# Tuning a nanobody against a family 25 glycosyltransferase

A phenylalanine on a helix was the most distinctive residue of this site, an aromatic ring in a patch that also held several charged side chains. The target was a glycosyltransferase family 25 protein from Alcaligenaceae, and the binder was a nanobody (VHH). All structures were modelled, and the effects on binding were computed from them rather than measured.

Target sequence: MKIFVINMKTSVDRRARIQQELLGFDYEFFVADNLKEEPNHFIYSLYNPNKTKKYKGYQLTVPELGVFASHISLWRKCIELDESILILEDNIEVSNDLLGYLDTVKTLADKYGMLKLCNLFDCEYKVVEGIDEKYQVATYMNKTGLGAQAYVITPRVAQVYLDFVPGFFEPVDDFMEHEWRTKQTVYNVIPNLVNRADVSSTIGRRKVKDGARVWSKIIPEVYRCYIRFQRAIYNKRYK

Starting nanobody: EVQLVESGGGVVQPGGSLRLSCVASRITSSLSFTAWYRQTPGNQRDWLATIISRNYISYADSVKGRFTVSRDNAKNTVYLQMNSLRPEDTALYYCRDYVNNYWGQGTLVTVSS

Residues were numbered sequentially along each chain, not by an antibody scheme. Each mutant was built from, and compared with, the best design so far, called the working design.

## 1. S58A/N100D/N101P

S58A in CDR2, together with N100D/N101P in CDR3, ranked lower than the starting nanobody. The substitutions removed a hydroxyl, added a negative charge and constrained the CDR3 backbone. Neither design could be placed reliably on the target, so contacts could not explain the difference. The start remained the working design.

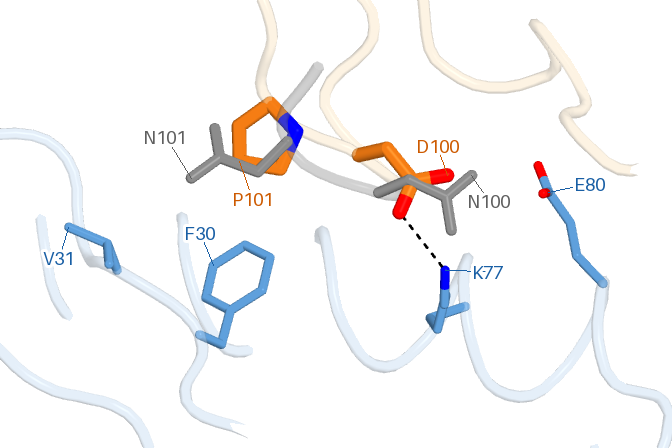
Binder substitutions N101P and N100D, with old side chains in gray, new ones in orange, and target F30, V31, K77 and E80 in blue. The close-ups each come from a single predicted structure, whose polar contacts are dashed; the text counts only contacts that most of the models share.

## 2. Y56K/S58N/R96Y

Predicted binding was reduced by Y56K/S58N/R96Y, and the mutant was dropped. CDR2 exchanged a ring for a positive charge and a hydroxyl for an amide, while CDR3 exchanged a positive charge for a ring. The binding mode was uncertain before and after, which left the cause open.

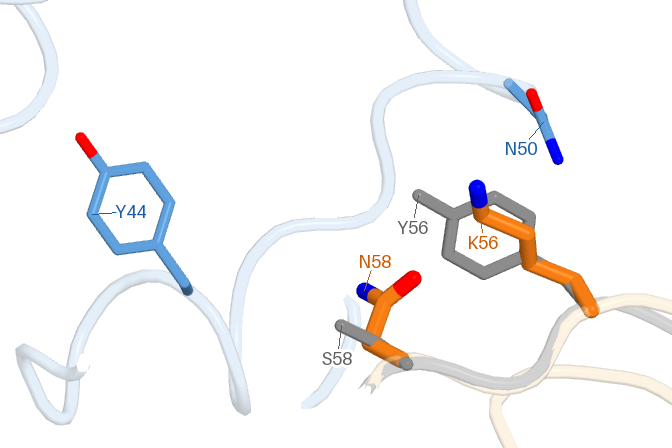
Binder Y56K and S58N near target Y44 and N50, with the old binder laid onto the new pose.

## 3. S32Q/V99D/N101V

S32Q in CDR1 with V99D/N101V in CDR3 also ranked worse than the start and was discarded. It lengthened a small polar side chain, made a hydrophobic position acidic and made a polar one hydrophobic. Again there was no trustworthy interface to interpret.

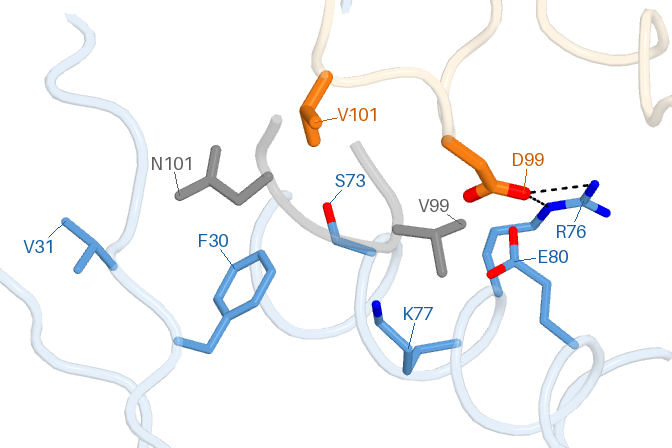
Binder V99D and N101V with target F30, V31, S73, R76, K77 and E80.

## 4. S53T/R54P/S58L

The CDR2 mutant S53T/R54P/S58L improved predicted binding and became the working design. Unlike the start, it had a placement clear enough to read. Binder L58 rested against S45 and L46 on a target helix, T53 only grazed target R76, and P54 made no consistent contact.

Leucine offered a nonpolar surface that serine lacked, which plausibly suited target L46. Proline may have helped by stiffening the loop or by removing a positive charge near target R76. The three substitutions arrived together, so none could take the credit alone.

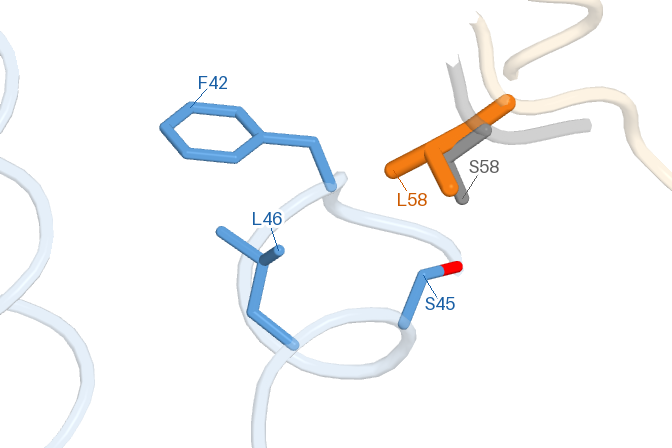
Binder S58L beside target F42, S45 and L46.

## 5. S30T/Y56M

Predicted affinity increased greatly with S30T/Y56M, and both substitutions were kept. In CDR1, S30 had hydrogen-bonded to target E80 through its side chain and backbone, whereas T30 retained only the side-chain bond. In CDR2, Y56 had lain against target L46 and P166, whereas M56 met only P166.

Elsewhere, binder D46 gained a hydrogen bond to target N40, binder W47 settled against target H41, and binder I52 moved from target L46 to F42. Binder N101 lost its bond to the backbone of target V31. Since the substituted residues gained no contacts themselves, the benefit may have come from better seating of the nanobody as a whole.

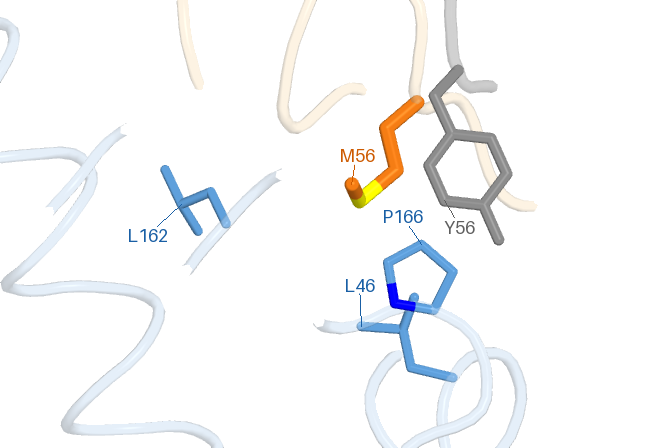
Binder Y56M beside target L46, L162 and P166.

## 6. R96N/Y98R/V99D

R96N/Y98R/V99D, all in CDR3, was predicted to be very harmful and was rejected. In the working design, binder R96 formed a salt bridge with target D33, and Y98 leaned on target F42. Binder V99 lay against target K77 and E80, with its backbone hydrogen-bonded to K77.

The mutant had no dependable placement. Losing the salt bridge, removing the ring next to F42 and putting an acid beside E80 were all plausible causes.

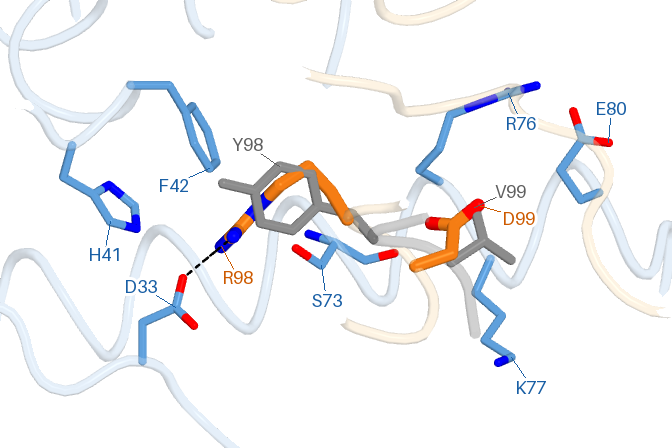
Binder Y98R and V99D with target D33, H41, F42, S73, R76, K77 and E80.

## 7. T28I/M56I/Y98F

T28I/M56I/Y98F ranked higher and became the new working design. In CDR1, T28 had made no lasting contact, and I28 just brushed target E80. Binder I56 covered target P166, as methionine had. In CDR3, F98 preserved the contact with target F42 and added a backbone hydrogen bond to target S73.

Target R76 gained packing from binder S32 and hydrogen bonds from the backbone and side chain of T53. Binder I52 gave up its backbone bond to R76 and its contact with F42. The tyrosine hydroxyl at position 98 therefore looked dispensable, although the gain could not be assigned to one substitution.

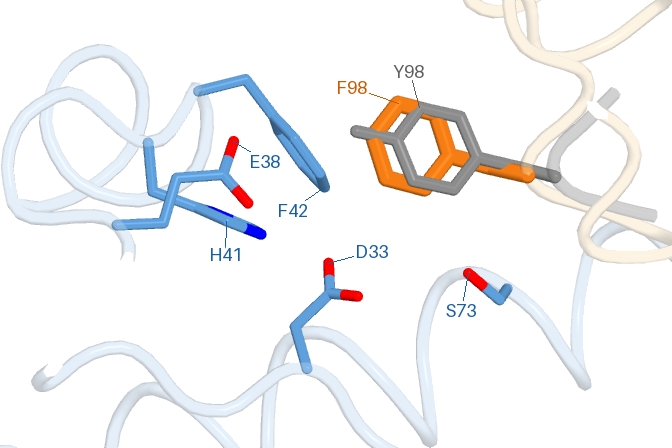
Binder Y98F with target D33, E38, H41, F42 and S73.

## 8. L58A/V99S

With L58A/V99S, predicted affinity decreased sharply, so the working design stood. Binder L58 had spanned target F42, S45 and L46, while V99 had nestled against target R76, K77 and E80. With both side chains shortened, no convincing binding mode remained.

Arginine, lysine and glutamate carry their charges on hydrocarbon stems, against which a valine can pack. Loss of nonpolar contact at either patch, or both, probably explained the drop.

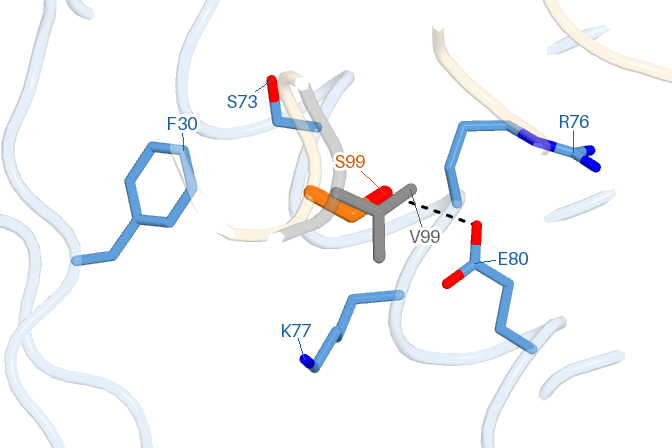
Binder V99S with target F30, S73, R76, K77 and E80.

## 9. I52Q/T53R/P54R

The CDR2 mutant I52Q/T53R/P54R ranked far lower and was set aside. Beforehand, binder I52 had only skimmed target I72 and R76, and P54 had lightly touched target Q159, but T53 had been hydrogen-bonded to R76. The mutant could not be positioned with confidence. Adjacent arginines may have been repelled by target R76, and the loop also lost its threonine hydroxyl and the rigidity of proline.

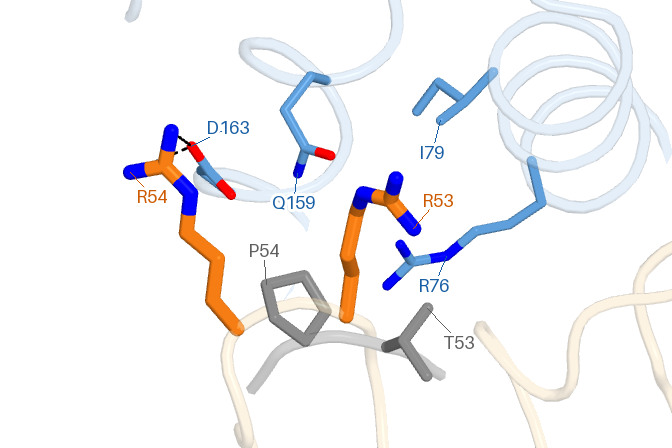
Binder T53R and P54R near target R76, I79, Q159 and D163.

## 10. L58W/F98T/N101F

L58W/F98T/N101F strongly reduced predicted binding and was not kept. Binder L58 and F98 had both pressed on target F42. Binder N101 had lain against target F30 and, in this working design, again bonded to the backbone of V31.

No reliable interface emerged for the mutant. Tryptophan may have been too bulky for the leucine's place and threonine too small to replace a ring, while a phenylalanine side chain could not supply the asparagine's hydrogen bond.

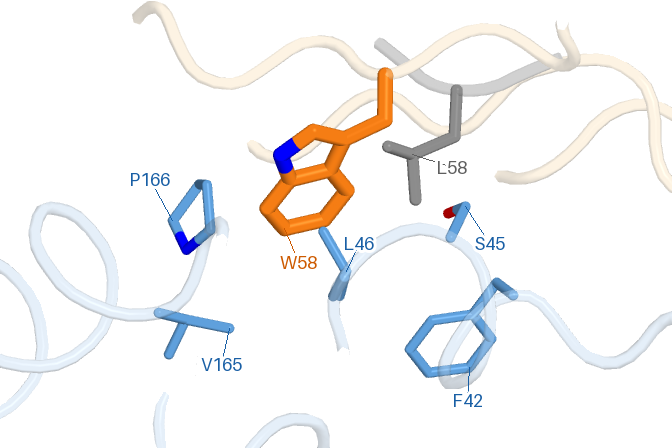
Binder L58W with target F42, S45, L46, V165 and P166.

## 11. S32R/F33S

S32R/F33S in CDR1 ranked far worse, leaving the working design in place. Binder S32 had fitted against target R76 and E80 and hydrogen-bonded to both. Its neighbour F33 had reached across target F42, I72, S73 and R76.

The mutant's placement was unresolved. Serine at 33 probably left a hydrophobic gap, and arginine at 32 may have crowded a spot suited to a small side chain.

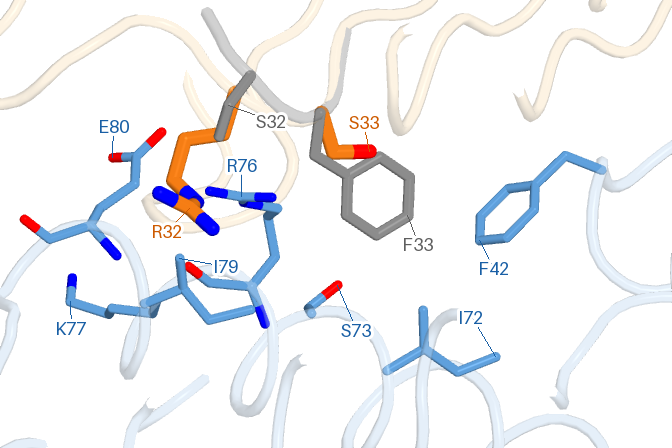
Binder F33S and S32R with target F42, I72, S73, R76, K77, I79 and E80, the mutant laid onto the earlier design's pose.

## 12. T53W/Y59N/N101Y

A large decrease in predicted affinity followed T53W/Y59N/N101Y, which was rejected. Binder W53 kept the backbone bond to target R76 but lost the one made by the threonine hydroxyl. Binder Y59 had grazed target S45, whereas N59 had no stable partner. Binder Y101 stayed on target F30, exchanging the bond to V31 for packing and a hydrogen bond with D33.

New contacts joined binder W47 to target S45, N55 to target D163, and R96 to target E38. However, binder Y37 lost its packing on E38, W47 its backbone bond to target N40, and L58 its contact with target F42. The new interactions apparently did not make up for those displaced.

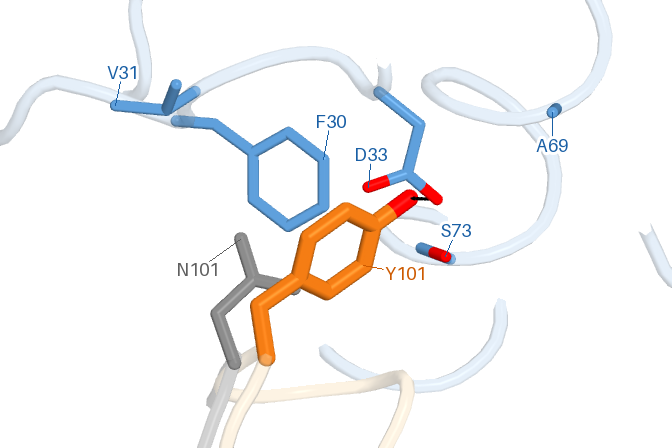
Binder N101Y with target F30, V31, D33, A69 and S73.

## 13. S32E/L58I

S32E/L58I was predicted to be highly harmful and was not carried forward. Binder E32 lost the serine's hold on target R76 and E80. Binder I58 still met target S45 and L46 but no longer reached F42. The nanobody shifted, separating binder Y37 from target E38 and breaking the bond between binder T30 and target E80.

Glutamate was probably too long for this position and may have been repelled by E80. Isoleucine branches closer to the backbone than leucine, so even that conservative substitution could have contributed.

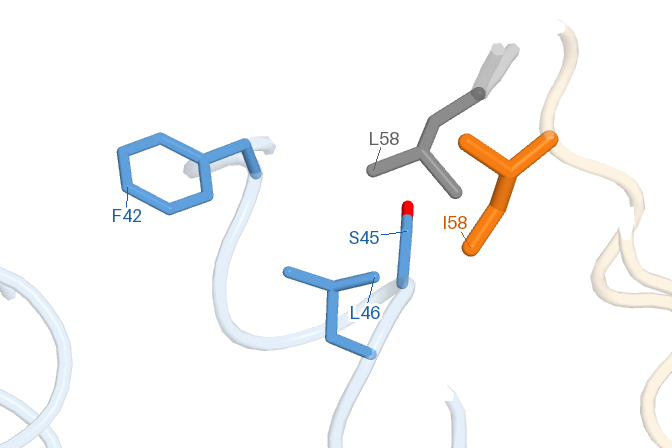
Binder L58I beside target F42, S45 and L46.

## 14. F33I/I52F/F98M

F33I/I52F/F98M ranked much lower and was discarded. The rings of binder F33 and F98 had both contacted target F42, while I52 had made only glancing contact with target I72 and R76. The mutant had no well-defined binding mode. All three positions stayed hydrophobic, which suggested that shape mattered too, whether through the rings lost at 33 and 98 or the bulk added at 52.

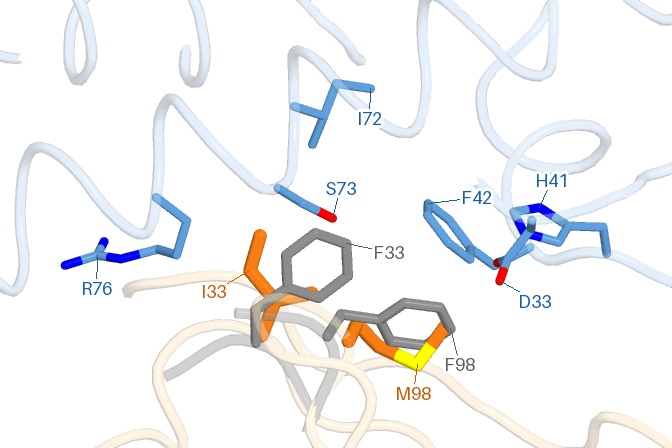
Binder F33I and F98M with target D33, H41, F42, I72, S73 and R76, the mutant laid onto the earlier design's pose.

## The final design and what this target favored

The best design was mutant 7, which carried T28I/S30T/S53T/R54P/Y56I/S58L/Y98F relative to the start. It ranked far higher than the starting nanobody, and its interface was predicted with confidence.

Final sequence: EVQLVESGGGVVQPGGSLRLSCVASRIISTLSFTAWYRQTPGNQRDWLATIITPNIILYADSVKGRFTVSRDNAKNTVYLQMNSLRPEDTALYYCRDFVNNYWGQGTLVTVSS

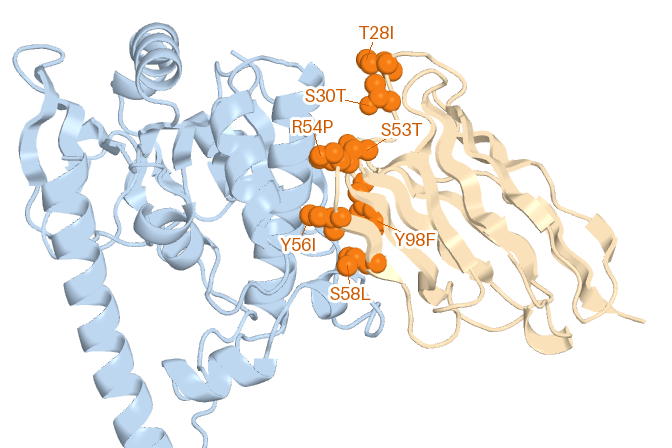
The whole final complex, with the target in pale blue, the binder in pale orange, and side chains that differ from the start as orange spheres.

The predictions favored a hydrophobic cluster around target F42, with aromatic rings at binder positions 33 and 98 and leucine at 58. Medium-sized nonpolar residues flanked it, with I56 on target P166 and V99 against target R76, K77 and E80.

They also favored small hydroxyl side chains at binder 30, 32 and 53, hydrogen-bonded to target R76 or E80. In CDR3, R96 paired with target D33, and N100 and N101 bonded to target K77 and the V31 backbone, respectively. Framework residues Y37, D46 and W47 held the target loop at E38 and N40.

The changes to avoid were inferred from combined substitutions. Designs ranked lower when they enlarged or charged binder 32 or 53, removed the ring at 33 or 98, made 99 polar, or replaced L58, R96 or N101.